Q: What surface of the target does the binder cover?

A: The target is a glutaredoxin, and the binder lies across the start of a helix and the loops beside it, where cysteine and aromatic side chains sit among basic ones. Every structure and effect on binding here is computed by prediction, not measured.

Q: The target sequence is MKATHVKGKDRGHIFLFALSTCGWCRKTKRLLQNLGVAYEYIDVDLLKGKEKTEAEKEMRRWSPRTSFPTLVINDEKSVVGFDEARIREAIGI

The starting minibinder, our first parent, is NPVSDEEEDELHELFDAVKRGDFRKAERLAERLIRVRRRMSREDAERFLVNFFVSQGFPEEDKRVKALAKAVLDEDERRVVRLLKRAFQ

How do they meet?

A: The binder's first helix lies along target residues G23, W24, K27 and R30. Its third helix and the following loop reach target L19 to T21, D45, K52, R65 and F68.

Q: Binder D9, in the first helix, hydrogen-bonds to target W24 and forms a salt bridge with K27. Binder R47, in the third, hydrogen-bonds to target S20. How does D9I with R47L change affinity?

A: It probably lowers it, and the parent stays. The mutant has no reliable pose. Neither hydrocarbon side chain can make those polar bonds, a plausible cause, though either mutation could be responsible.

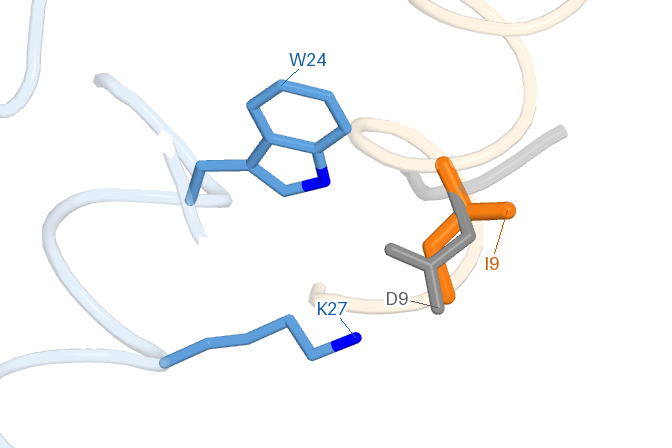
Binder D9I near target W24 and K27, overlaid on the parent's pose, with the old side chain gray, the new one orange and target residues blue. These views use one predicted model apiece and draw its polar contacts as dashes; only those that persist from model to model count as bonds in the text.

Q: In the first helix, binder E8 rests against target G23, and binder H12 against W24. What does E8I with H12L do to affinity?

A: It is predicted to reduce it, so neither is kept. The mutant's placement is uncertain. Histidine's flat ring may suit the tryptophan better than leucine does, but the two mutations cannot be separated.

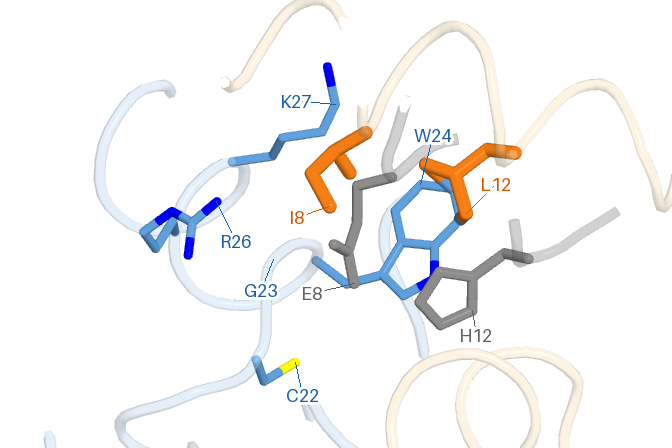
Binder E8I and H12L with target C22, G23, W24, R26 and K27.

Q: Binder N51, in the third helix, touches target L19 and hydrogen-bonds to T21 and D45. Binder F88, in the fifth, has no steady contact. Is N51T with F88L predicted to improve on the parent?

A: Yes, it is a predicted improvement and becomes the parent. T51 keeps the bond to target T21 and fits against T21 and C22, giving up L19 and D45, while L88 makes no lasting contact. Binder N1 reaches target R26, binder V54 eases off F68, and binder K19 no longer sits near the like charge of R65. Threonine's hydroxyl and methyl may suit this partly polar spot, though F88L could contribute.

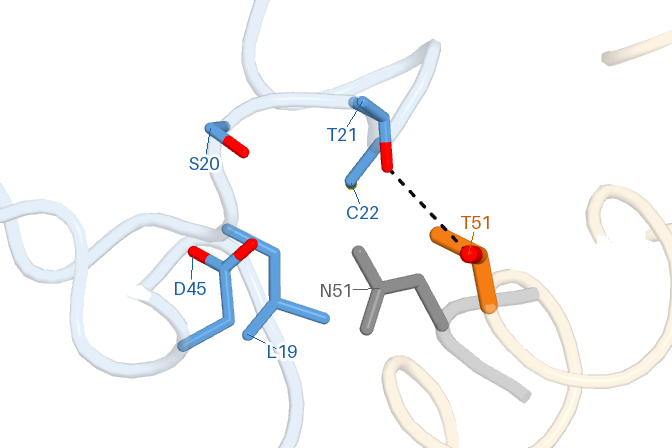
Binder N51T with target L19, S20, T21, C22 and D45.

Q: Binder D9 still bonds to target W24 and K27, and binder F58, in a loop, grazes R65. Would you expect D9N with F58V to destabilise the complex?

A: Yes, it is likely destabilised severely, and both are dropped. No convincing pose emerges. Asparagine is close to aspartate in size but uncharged, so losing the salt bridge to target K27 may matter, as with D9I. F58V could also contribute.

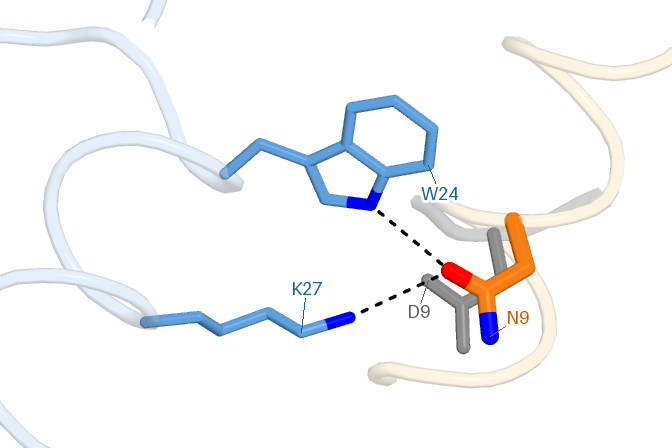
Binder D9N with target W24 and K27.

Q: Binder D5, in the first helix, lies against target K27 and pairs with R30. Binder E60, in a loop, pairs with target K52. How does D5E with E60K change affinity?

A: It probably lowers it, leaving the parent in place. E5 keeps the aspartate's contacts, but K60 loses the salt bridge. Binder N1 also leaves target R26, and binder T51 leaves C22. Replacing an acid with a lysine near target K52 is the likelier cause.

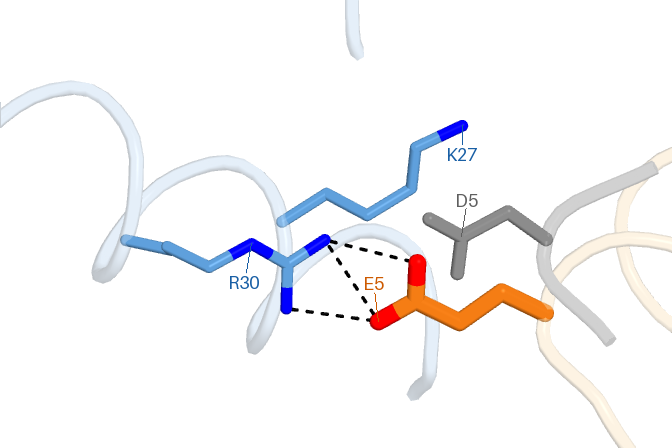
Binder D5E with target K27 and R30.

Q: Binder E8 now touches target G23 and hydrogen-bonds to its backbone. Binder F52, in the third helix, has no steady contact. What does E8Y with F52I do to affinity?

A: It is predicted to raise it, and both carry forward. Y8 lies against target G23 and W24, and its backbone hydrogen-bonds to W24. Binder I52, L11 and S55 also close around that tryptophan, although binder D9 loses its bond to it and N1 leaves target R26. Better burial of the large indole ring probably explains the gain, which belongs to the pair.

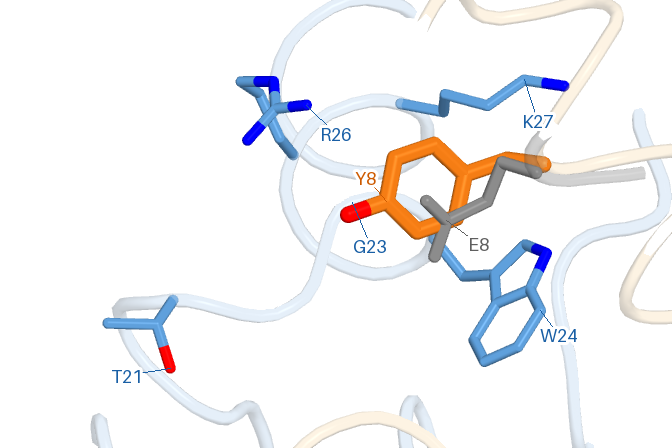
Binder E8Y with target T21, G23, W24, R26 and K27.

Q: Binder Y8 covers target G23 and W24, while binder L88 only brushes R65. Is Y8F with L88V predicted to improve on the parent?

A: No, it is predicted to be a large step backward and is discarded. The binder has no well-defined position. The mutations remove a hydroxyl and shorten a side chain, and the parent's contacts do not explain so large a loss.

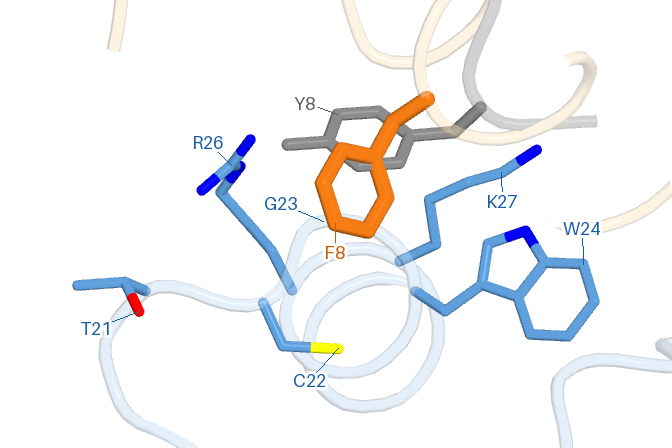
Binder Y8F with target T21, C22, G23, W24, R26 and K27.

Q: Binder S55, in the third helix, touches target W24 and shares a backbone-to-backbone hydrogen bond with F68. Would you expect S55Y, with Y8L at the G23 and W24 contact, to destabilise the complex?

A: Yes, it is likely destabilised greatly, so the parent stands. No dependable pose is found. Where two backbones come this close, there may be little room for tyrosine, and Y8L also takes a ring away from target W24.

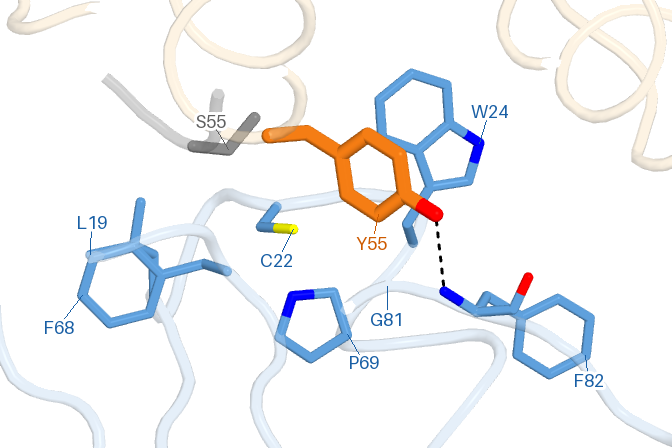
Binder S55Y with target L19, C22, W24, F68, P69, G81 and F82.

Q: Binder R37, in the second helix, and E61, in a loop, have no steady target contact. How does R37V with E61G change affinity?

A: It probably raises it, and this mutant becomes the parent. Neither new residue settles against the target, so contacts do not explain the gain. An effect on the binder's own shape is possible.

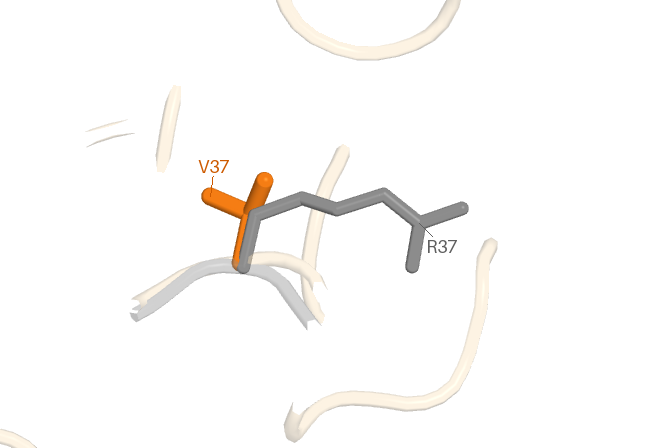
Binder R37V, with no target residue close enough to draw.

Q: Binder F58 only skims target R65. What does F58I alone do to affinity?

A: It is predicted to raise it, and the mutation is kept. I58 has no steady target contact, but the backbone hydrogen bond to target R65 passes from binder Q56 to binder A87. The smaller side chain may let the loop and fifth helix settle differently. Valine is smaller too, but its earlier mutant also carried D9N.

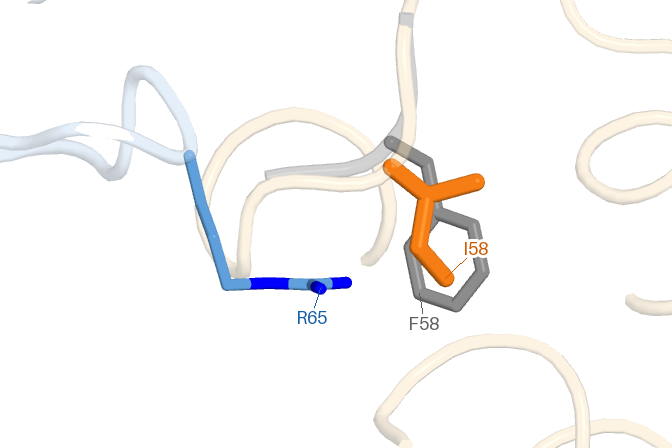
Binder F58I with target R65.

Q: Binder L11, in the first helix, sits against target W24. Binder G57, in a loop, lightly touches target R65, T66 and S67. Is L11V with G57L predicted to improve on the parent?

A: No, predicted binding is far weaker, and neither is kept. The pose becomes uncertain. Valine may not reach the tryptophan, while leucine may crowd the target's loop or disfavor a turn that glycine allows.

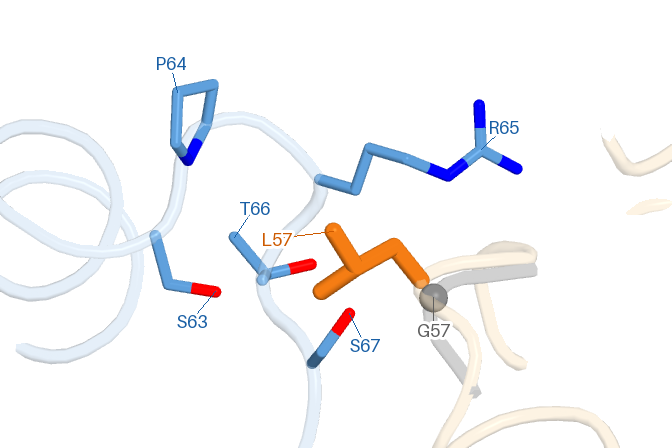
Binder G57L, overlaid on the parent's pose, with target S63, P64, R65, T66 and S67.

Q: Binder N1, at the chain's tip, now has no steady contact. Would you expect N1Q to destabilise the complex?

A: No, stability likely stays about the same, and the parent is retained. Q1 also makes no lasting contact, so a slightly longer amide probably matters little there.

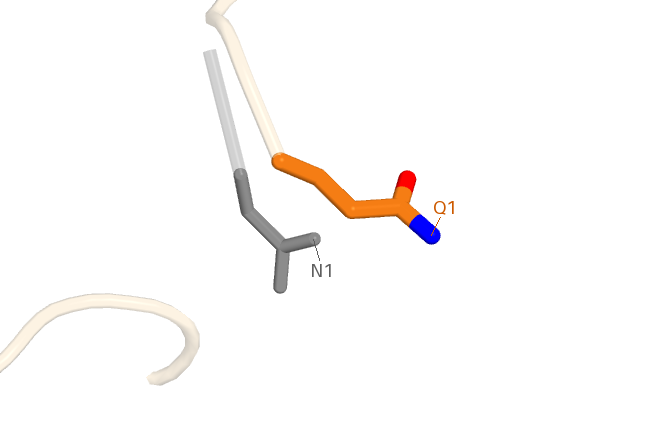
Binder N1Q, with no target residue near enough to draw.

Q: Binder Y8 lies on target G23 and W24, and binder I34, in the second helix, has no steady contact. How does Y8L with I34F change affinity?

A: It probably lowers it, so both are dropped. L8 keeps the tyrosine's contacts, including the backbone bond, and adds target K27. Binder F15 reaches W24, while F34 stays off the target. These contacts do not explain the loss. Leucine may cover the surface less well, or F34 may disturb the binder's fold.

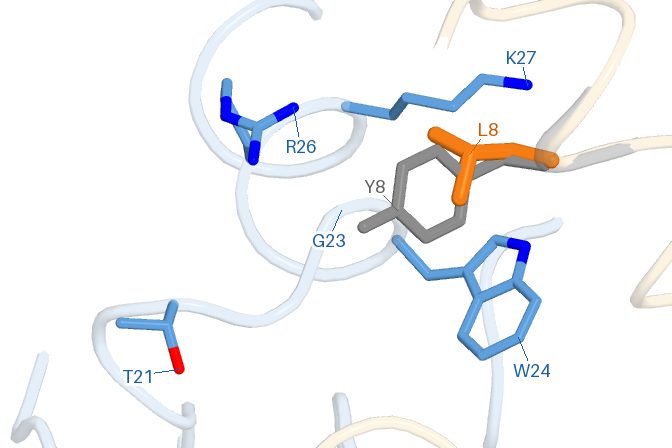
Binder Y8L with target T21, G23, W24, R26 and K27.

Q: Binder S55 meets target W24 and F68, and the backbone of binder A87, in the fifth helix, bonds to R65. What does S55I with A87D do to affinity?

A: It is predicted to reduce it sharply, and the parent remains. The mutant cannot be placed with confidence. As with tyrosine, isoleucine may be too bulky at binder position 55, though A87D could share the blame.

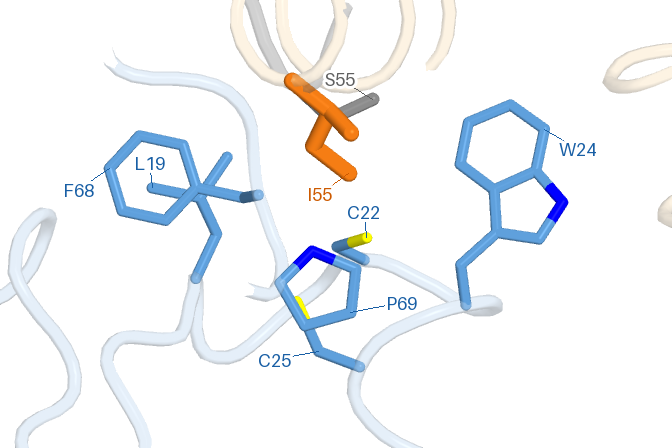
Binder S55I, overlaid on the parent's pose, with target L19, C22, W24, C25, F68 and P69.

Q: Binder I52 presses on target W24, and binder A87 bonds to R65. Is I52M with A87L predicted to improve on the parent?

A: No, it is a large predicted step backward and is set aside. M52 still touches target W24, but L87 loses the bond to R65. Flexible methionine may support the tryptophan less firmly, or leucine may shift the fifth helix.

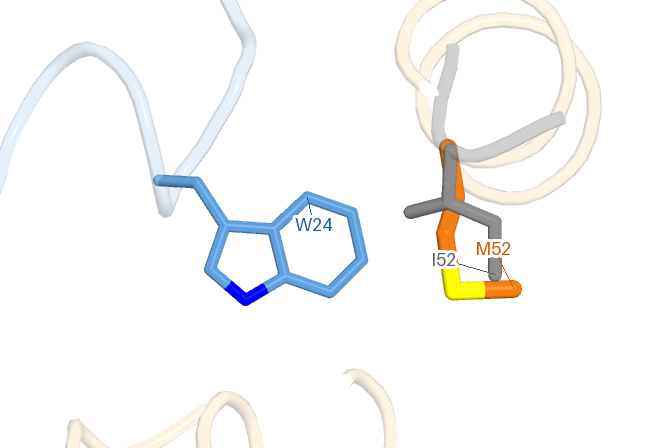
Binder I52M with target W24.

Q: Binder L11 touches target W24, and binder V54, in the third helix, brushes L19, T66 and F68. Would you expect L11E with V54E to destabilise the complex?

A: Yes, it is likely destabilised badly, and neither carries forward. No trustworthy pose results. Both mutations put charge beside largely nonpolar groups, where shedding water is probably costly.

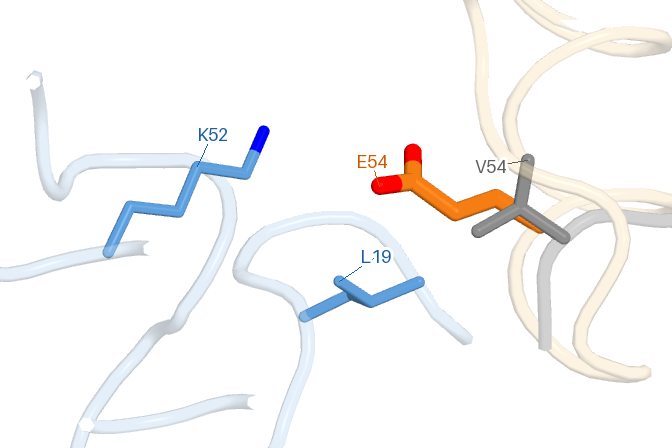
Binder V54E with target L19 and K52.

Q: How does V54I alone, at that light contact with target L19, T66 and F68, change affinity?

A: It probably leaves it about unchanged, so valine stays. I54 touches the same residues just as lightly, suggesting room for extra carbon but little reward for it.

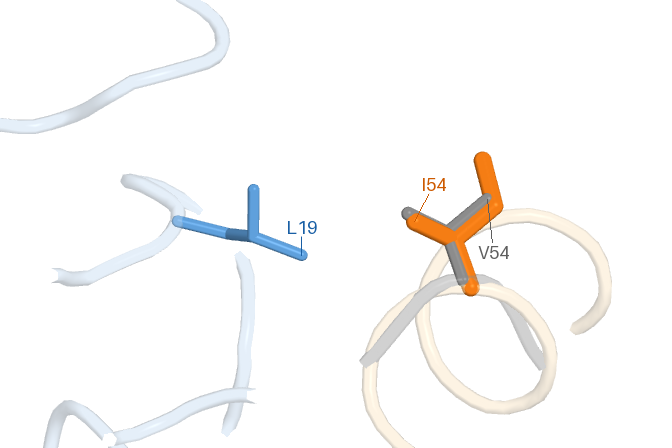
Binder V54I with target L19.

Q: Binder E60 pairs with target K52, and binder A87 bonds to R65. What does E60M with A87M do to affinity?

A: It is predicted to reduce it greatly, and the parent is kept. M87 preserves the backbone bond, but M60 only grazes target K52. As with E60K, the lost salt bridge is a likely cause, though bulk at binder position 87 may also hurt.

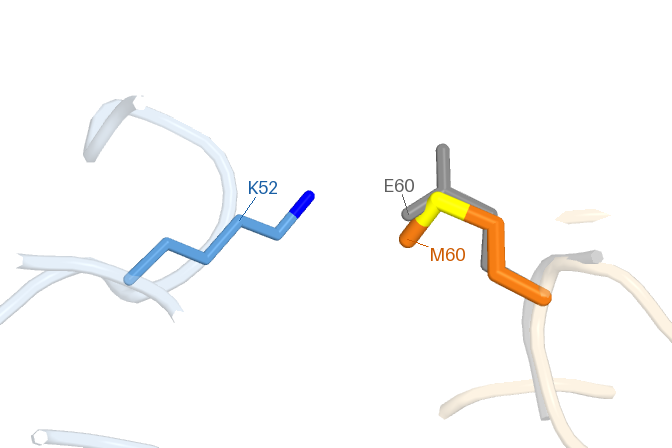
Binder E60M with target K52.

Q: Which design comes out best overall?

A: The one carrying E8Y, R37V, N51T, F52I, F58I, E61G and F88L. It is predicted to bind far better than the start, with a confidently modelled interface.

Its sequence is NPVSDEEYDELHELFDAVKRGDFRKAERLAERLIRVVRRMSREDAERFLVTIFVSQGIPEGDKRVKALAKAVLDEDERRVVRLLKRALQ

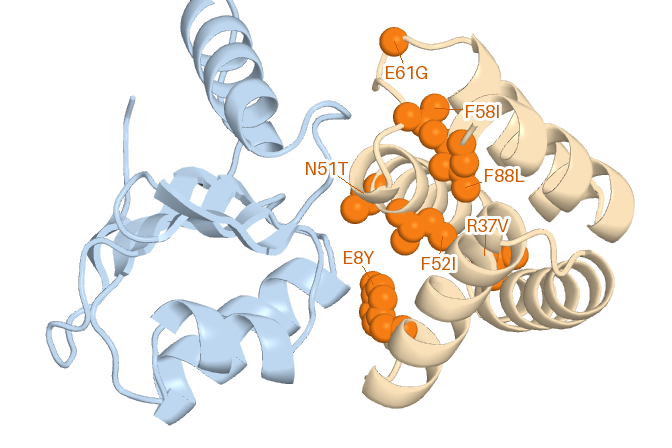
The final complex, with the target pale blue, the binder pale orange and side chains that differ from the start as orange spheres.

Q: What does this target want from a binder?

A: The predictions favor enclosing target W24, here with binder Y8, L11, H12, I52, S55 and Q56. That means rings at 8 and 12, nonpolar side chains at 11 and 52, and a small residue at 55, whose backbone bonds to target F68. Threonine at binder 51 suits target T21 and C22. Around this center, they favor acids at binder 5, 9 and 60, facing target R30, K27 and K52, while the backbones of binder A87 and Q89 hold target R65.

They disfavor removing the acids at binder 9 and 60, adding charge at 11 or 54, and adding bulk at 55, 57 or 87. Most of these preferences are inferred from paired mutations, so each position's share remains uncertain.